A binder for this site faces an awkward piece of chemistry. The surface is part helix and part loop, with greasy side chains interspersed among polar ones and stretches of bare backbone. Covering the greasy patches releases water, which helps, but any polar group buried along the way needs a new hydrogen-bond partner. The target was a SnoaL-like domain-containing protein from Actinomycetes, and the binder was a nanobody, numbered here straight along its chain rather than by an antibody scheme. Every structure and binding effect I describe was computed, not measured.

The target sequence: MDERGARAIVEEMLRRQQAGDDTFLDELVAVDMVNHAAGPQGRSGLAWILRTIDHDLGPVTLGQHHLIGNGDTVAQHLTLHGTHRESTMPLLADVPPSGRPTSWTFIHIWRVADEIIVEHWACRDDMGLLEQVRG

The starting nanobody: QVQLVESGGGLVQPGGSLRLSCAASGIDFGFSIVGWYRQAPGKQRELVARSFGDWGTYYADSVKGRFTISRDNDKSTVYLQMNSLKPEDTAVYYCNILVFGPDSTDADDSWGQGTQVTVSS

The predicted pose of the binder on its target:
Amino acid sequence: MDERGARAIVEEMLRRQQAGDDTFLDELVAVDMVNHAAGPQGRSGLAWILRTIDHDLGPVTLGQHHLIGNGDTVAQHLTLHGTHRESTMPLLADVPPSGRPTSWTFIHIWRVADEIIVEHWACRDDMGLLEQVRG
Amino acid sequence: QVQLVESGGGLVQPGGSLRLSCAASGIDFGFSIVGWYRQAPGKQRELVARSFGDWGTYYADSVKGRFTISRDNDKSTVYLQMNSLKPEDTAVYYCNILVFGPDSTDADDSWGQGTQVTVSS
């Protein structure tokens, strides 16, 4: 997969996420996607992570800042905007729901093969989120 | 329906150990958030430990280093190993499972009946 193709897949995933169209999981993410970041493996693991985030911080909106490709690998720099409604995810387990607006910035790295996302890495500004919800 | 059965409670001397078990039926543990809470007489129920599967584990400060949560997905069972028990650990211990439905706001929150732990000389 060349850079243009890999970037297009990640942009389509974002478009569907922003539209609330969860078909991107079945259509763009491999069943056995390898996750190198915190959290469970595979398509079902990614789905579970996203549902947990939406439960705690939803409704979420995504703002993309940069999308940088190199071959089959895409770095996606974005911010997740939400409201701290619940505290079920590990990062928030000891923080009572604050009701505060949140901005949580990530760099994801996705690898794409045959128009399917097969691998994932992430760096997350977890301390920034905690600072916002602890006040 | 998810059903939870706790066991392993009892009376123990200070410094002793107990292992609590929570057997679940009607659920695949792989993506469940499972936890142990406790409620002492006259106090509110508090979170003791929570397992997020591969995503991580949480422990309350009062039990960190002494208690260990673990799970056996093949048996759909979560455990709480409690070491170096203190009188202030005396409480009814409850198993809790949180499972997300197809809607992100549709969380199924199931609780067991509890098992008594008493730490007394």

Each step edited the parent sequence, meaning the best design so far. Edited residues always belong to the binder.

We begin with D54Y and W55F in CDR2, and G101F in CDR3. The starting nanobody had no reliable placement on the target, so I can't say what the old residues touched. After these edits, the binder was predicted to bind more loosely. It had no reliable placement either, and putting an aromatic ring at each position had evidently not supplied an anchor.

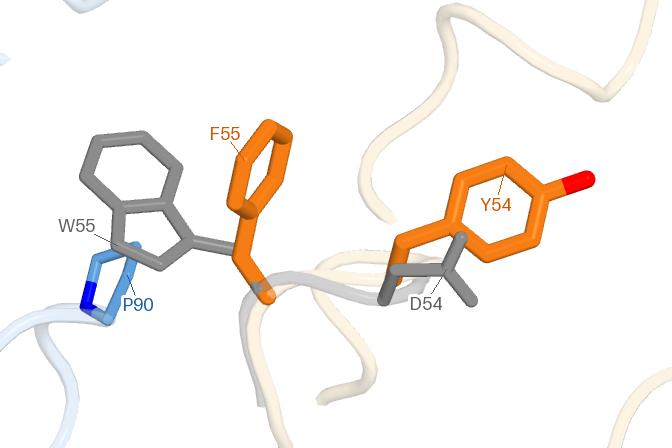
W55F and D54Y near target Pro90, with the old binder laid onto the new pose; old side chains are gray, new ones orange and target residues blue. Throughout, dashed lines are the polar contacts of just the one model drawn; some don't hold up in repeat predictions, and the text doesn't count them.

The next step made Y58N in CDR2 and F100T in CDR3, exchanging two rings with no known partners for small polar groups. Assessed against the target, the variant was expected to bind less strongly than the parent. Its position stayed uncertain, so losing nonpolar surface is only a guess at the cause.

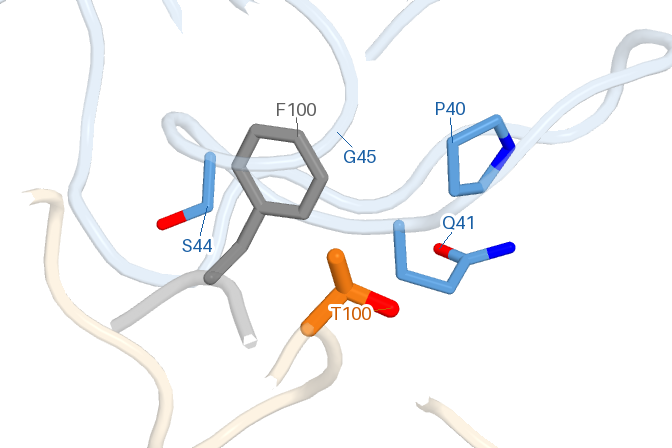
F100T with target Pro40, Gln41, Ser44 and Gly45, the old binder laid onto the new pose.

Then came F52L and D54W in CDR2, with A107N in CDR3, again at residues without established contacts. Taken together, these might well loosen binding, the prediction said. There were no trustworthy new contacts to tell us why.

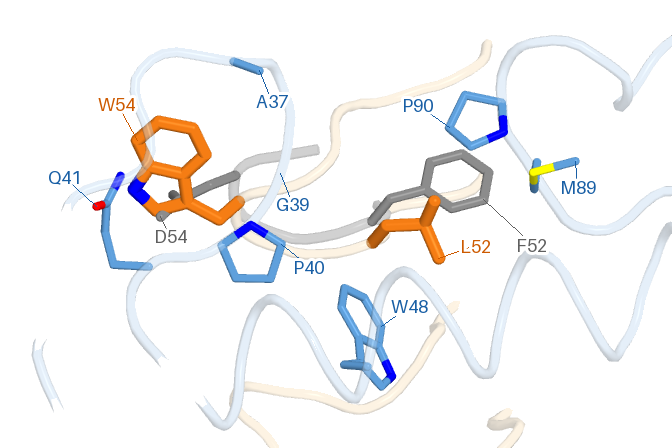
F52L and D54W with target residues including Pro40, Trp48, Met89 and Pro90.

Another step combined W55L and Y58K in CDR2 with P102Y in CDR3, all of unknown role. Carrying these, the nanobody was predicted to be a weaker binder than its parent. It still lacked a settled position, and the three effects can't be separated.

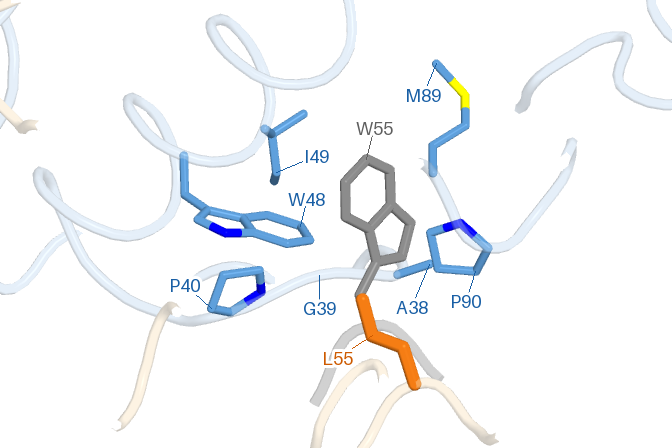
W55L with target residues including Pro40, Trp48, Ile49 and Pro90.

W55P and P102S put a proline into CDR2 and took one out of CDR3, where neither old residue had a defined partner. The computed call on binding was that it weakened. Proline restricts the backbone, so both loops may have changed shape, but the model offered no dependable interface to check.

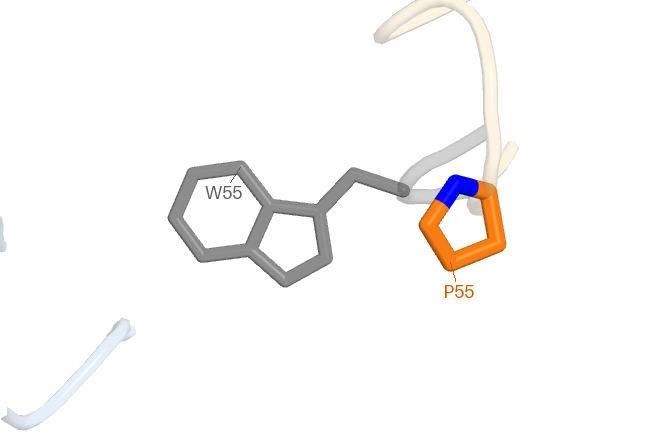
W55P, with the old binder laid onto the new pose and no target residue near enough to draw.

F100N and G101K made two CDR3 neighbours polar, their contacts likewise unknown. What this did, basically, was reduce predicted binding. Once more the binder found no convincing seat, which leaves the reason open.

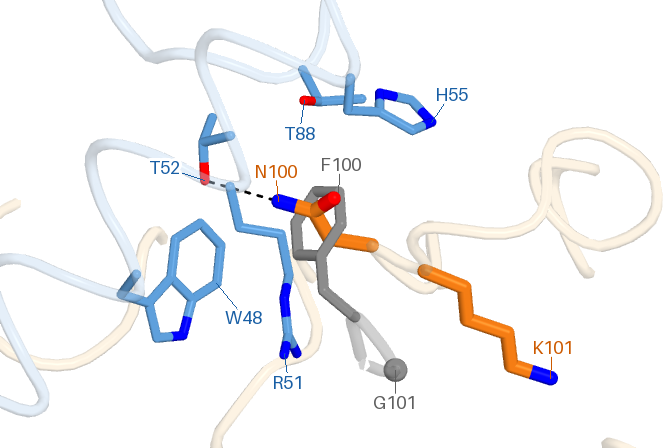
F100N and G101K with target Trp48, Arg51, Thr52, His55 and Thr88.

The following step made F31M in CDR1 and T105P in CDR3, still with no assignable contacts for the old residues. After these edits, the binder was predicted to bind tighter, and this became the parent sequence. Now there was an interface to read. Binder Met31 lay against target Trp48 and hydrogen-bonded to it through the backbone, while binder Pro105 just grazed target Asp22 and Arg51. Flexible methionine may fit beside the indole more easily than a rigid ring, and proline may have steadied CDR3; either could be responsible.

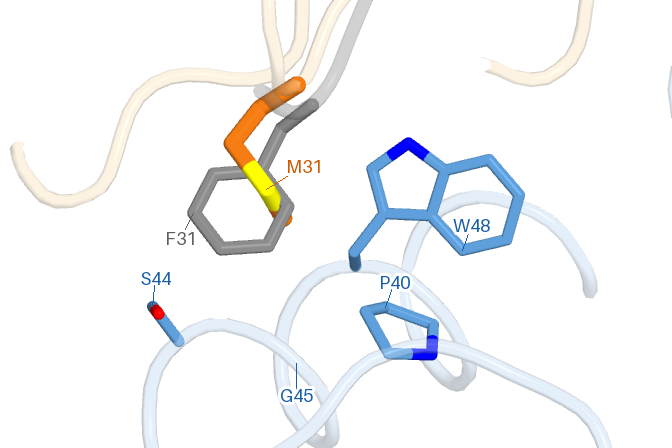
F31M with target Pro40, Ser44, Gly45 and Trp48.

On that parent came G30K and I33V in CDR1, with G101L in CDR3. Gly30 had no lasting contact, Ile33 rested against target Trp48, and Gly101 made a backbone hydrogen bond to target Arg51. In the assessment, the variant was expected to bind less strongly than the parent. Its placement became unreliable. Replacing two glycines limits the shapes the loops can take, but the contacts don't identify a culprit.

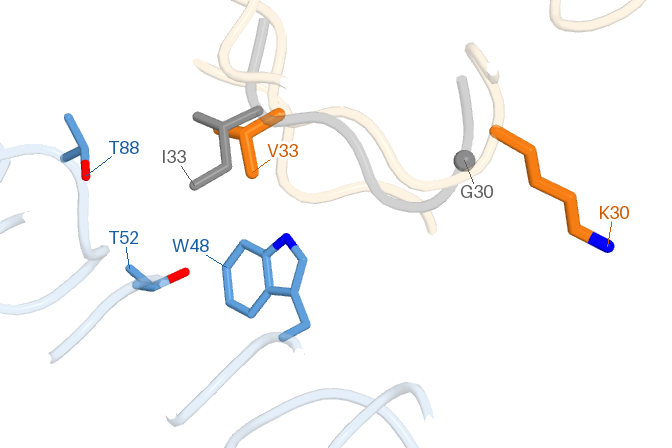
I33V and G30K with target Trp48, Thr52 and Thr88.

Next were F52L and W55E in CDR2, and L98R in CDR3. Phe52 had covered target Met89 and Pro90; Trp55 had spanned target Gly39, Pro40 and Trp48; Leu98 had met target His55 and Thr88. Taken as a set, the edits might well make binding far looser, according to the model. No clear pose survived. Two nonpolar contacts had been handed to charged groups, which are costly to strip of water, and that seems a likely contributor.

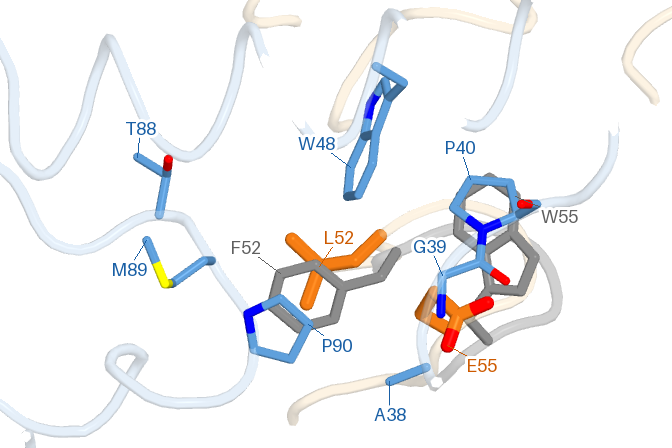
F52L and W55E with target residues including Pro40, Trp48, Met89 and Pro90.

F52L returned, this time with A107P in CDR3. Phe52 sat on target Met89 and Pro90, and Ala107 touched target His55. Carrying this pair, the design was probably a weaker binder, by prediction. The interface could no longer be placed. Leucine lacks the flat face that suits a proline ring, though the new proline could equally have bent CDR3.

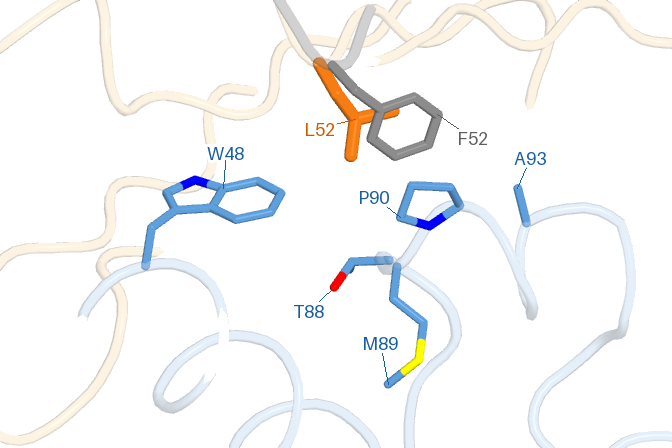
F52L with target Trp48, Thr88, Met89, Pro90 and Ala93.

M31Y and P105I revisited the two recently adopted residues: Met31, against target Trp48, and Pro105, brushing target Asp22 and Arg51. The computed verdict was weakened binding. With a ring back at 31 and the proline gone, the pose was uncertain again. That fits either of my earlier explanations without choosing between them.

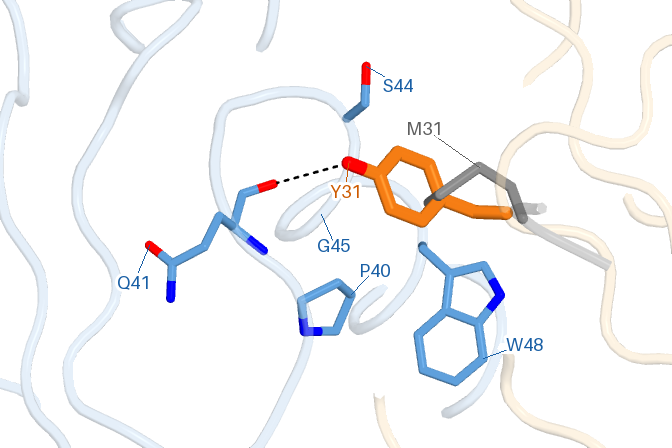
M31Y with target Pro40, Gln41, Ser44, Gly45 and Trp48.

Now consider I33V and V34A in CDR1, with F52Y in CDR2. Ile33 touched target Trp48, Val34 had no persistent target contact, and Phe52 lay over target Met89 and Pro90. What these did was boost predicted binding greatly, and all three entered the parent sequence. Val33 met both Trp48 and Thr88 of the target, while Ala34 remained out of contact. Tyr52 kept the old ring's partners, added Trp48, and hydrogen-bonded to the backbone of target Thr88. Elsewhere, binder Trp55 gained target Pro90, and binder Phe100 gained target Thr88. Tyrosine is an appealing explanation, since it preserves the ring and can offer a hydroxyl to exposed backbone, but it was never tested alone.

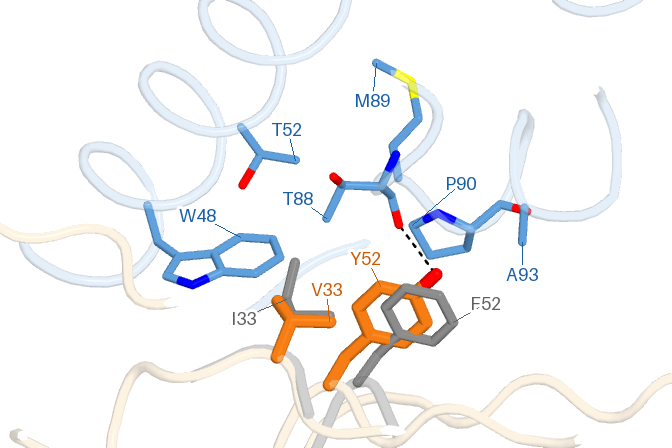
F52Y and I33V with target residues including Trp48, Thr88, Met89 and Pro90.

From there, a step made V33I in CDR1, with R50K and Y58I in CDR2. Val33 touched target Trp48 and Thr88, Arg50 hydrogen-bonded to the backbone of target Ser87 and Thr88, and Tyr58 lay against target Ala93 and Asp94. After these edits, the binder was predicted to bind far more loosely. Its pose was no longer dependable. Lysine keeps the charge but lacks arginine's broad fan of hydrogen-bond donors, and isoleucine lacks tyrosine's reach, so the grip on that target loop may have suffered twice.

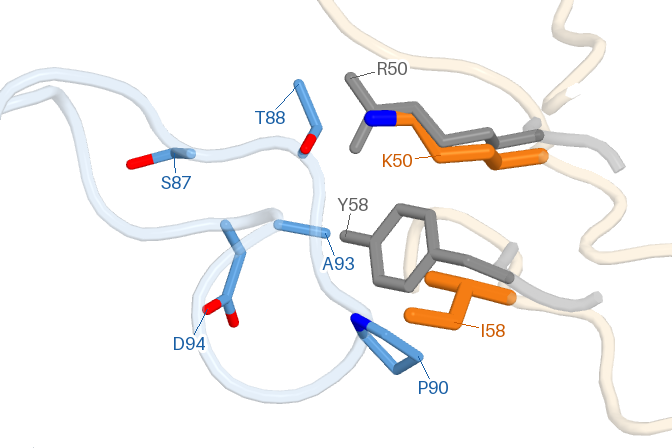
R50K and Y58I with target Ser87, Thr88, Pro90, Ala93 and Asp94.

V33N and F100Q introduced two amides. Val33 had its contacts with target Trp48 and Thr88, and Phe100 touched those two plus target Arg51, Thr52 and His55. This variant was assessed as likely to bind much less strongly than the parent. No credible pose remained. I would infer that amides, which need hydrogen-bond partners, were poor substitutes for nonpolar surface at the centre of the interface.

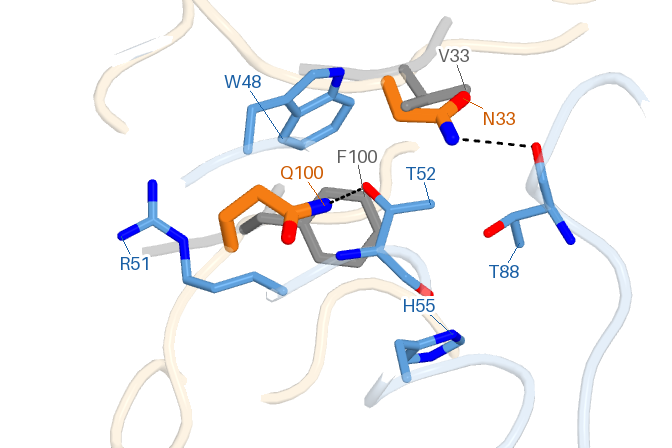
F100Q and V33N with target Trp48, Arg51, Thr52, His55 and Thr88.

W55F and F100S shrank two aromatic residues. Trp55 reached across target Gly39, Pro40, Trp48 and Pro90, and Phe100 lay along the target helix from Trp48 to His55, also touching Thr88. Together, the prediction suggested, these might well loosen binding a great deal. The model again failed to place the binder firmly. Both edits plausibly left gaps around target Trp48, and we can't apportion the loss.

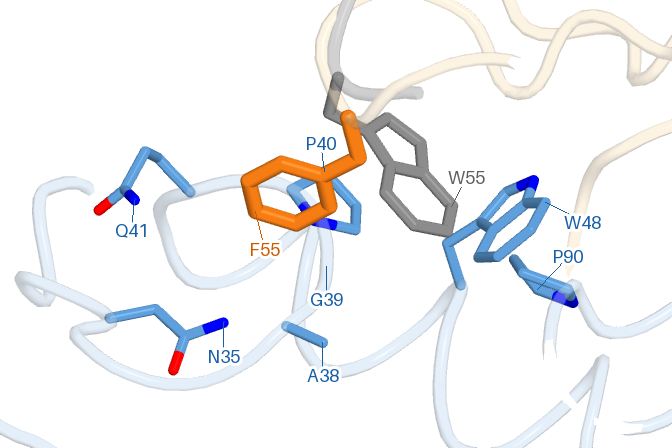
W55F with target residues including Gly39, Pro40, Trp48 and Pro90, the variant laid onto the earlier design's pose.

Then G30K and G101L reappeared. Gly30 still had no regular partner, and Gly101 now only skimmed target Arg51. Carrying these, the nanobody was predicted to be a stronger binder, and it became the parent sequence. Lys30 made no steady contact, Leu101 formed a backbone hydrogen bond to target Arg51, and binder Phe100 lost its contact with target Thr88. Leucine may have held the backbone in a useful shape, although the lysine could have contributed. Notice that the earlier, weaker-ranked variant with these edits differed from this one only in lacking V34A and F52Y. The background evidently mattered.

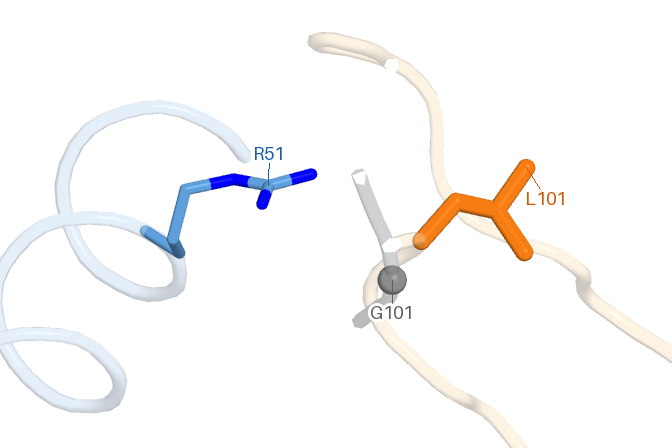
G101L with target Arg51.

V33I was paired next with P105S. Val33 touched target Trp48 and Thr88, and Pro105 made glancing contact with target Arg51. The computed call was essentially unchanged binding, so the parent stayed. Ile33 and Ser105 reproduced the old contacts. Position 33 apparently had room for either branched side chain, and proline at 105 seemed dispensable in this background.

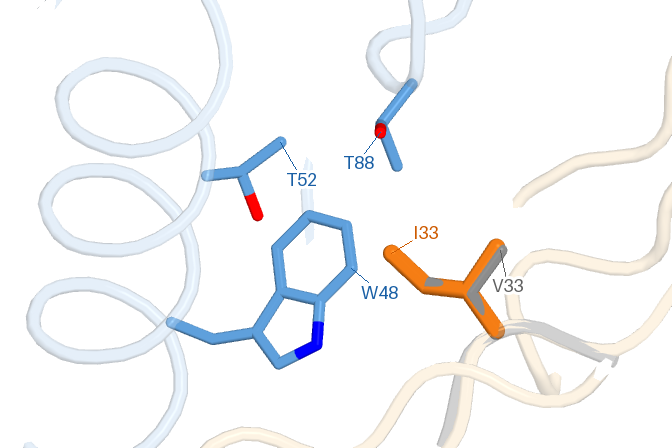
V33I with target Trp48, Thr52 and Thr88.

V33I was also combined with L101P, altering both the contact with target Trp48 and Thr88 and the residue whose backbone bonded to target Arg51. What this did, basically, was reduce expected binding. Ile33 kept both partners, but Pro101 had no sustained target contact. Since V33I had just been tolerated, proline is the likelier cause: it has no backbone NH and constrains the loop, either of which could cost a hydrogen bond.

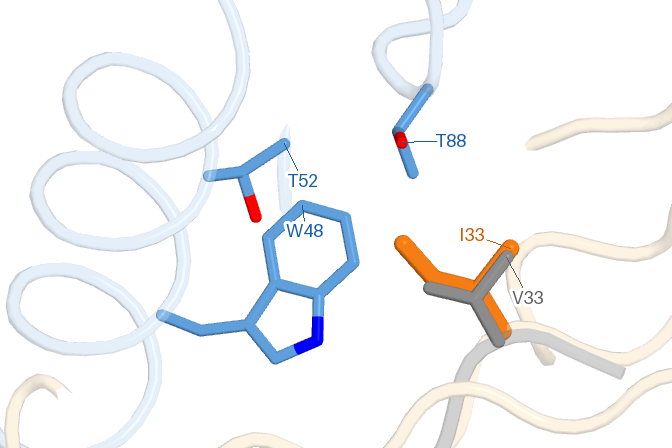
V33I, from the variant also carrying L101P, with target Trp48, Thr52 and Thr88.

The best design overall therefore carried G30K, F31M, I33V, V34A, F52Y, G101L and T105P. It was predicted to bind far better than the start, with moderate confidence in the modelled interface.

Its sequence: QVQLVESGGGLVQPGGSLRLSCAASGIDFKMSVAGWYRQAPGKQRELVARSYGDWGTYYADSVKGRFTISRDNDKSTVYLQMNSLKPEDTAVYYCNILVFLPDSPDADDSWGQGTQVTVSS

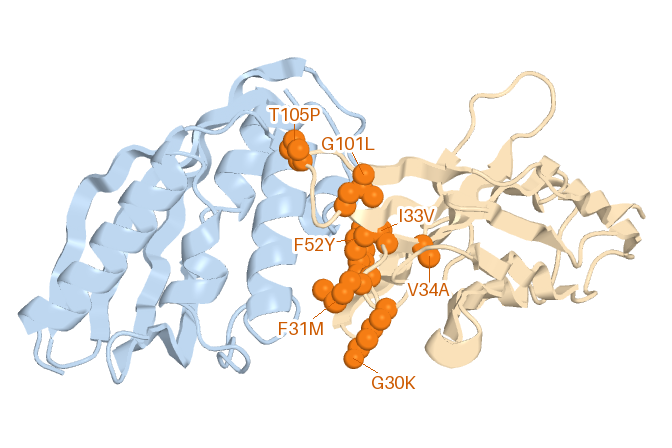
The final complex, with the target pale blue, the binder pale orange and side chains that differ from the start as orange spheres.

So what does this target want? The predictions favor surrounding its Trp48 with nonpolar side chains: binder Met31, valine or isoleucine at 33, and rings at 52, 55 and 100. Binder Trp55 also covers target Gly39, Pro40 and Pro90, while Phe100 and Leu98 meet the helix around target His55.

Along the target loop from Ser87 to Asp94, they favor packing combined with hydrogen bonds to backbone. Binder Arg50 and Tyr52 supply those bonds, Tyr52 covers Met89 and Pro90, and Tyr58 and framework Leu47 meet Ala93. Target Arg51 is held by backbone hydrogen bonds involving binder Leu101, Ser104 and Asp106, so the shape of CDR3 probably matters as much as its side chains.

The predictions argue against polar or charged replacements at 33, 55, 98 and 100, against shrinking the rings at 52, 55 and 58, against lysine at 50, and against proline at 101. Each warning comes from edits made in combination, so the pattern deserves more trust than any single substitution.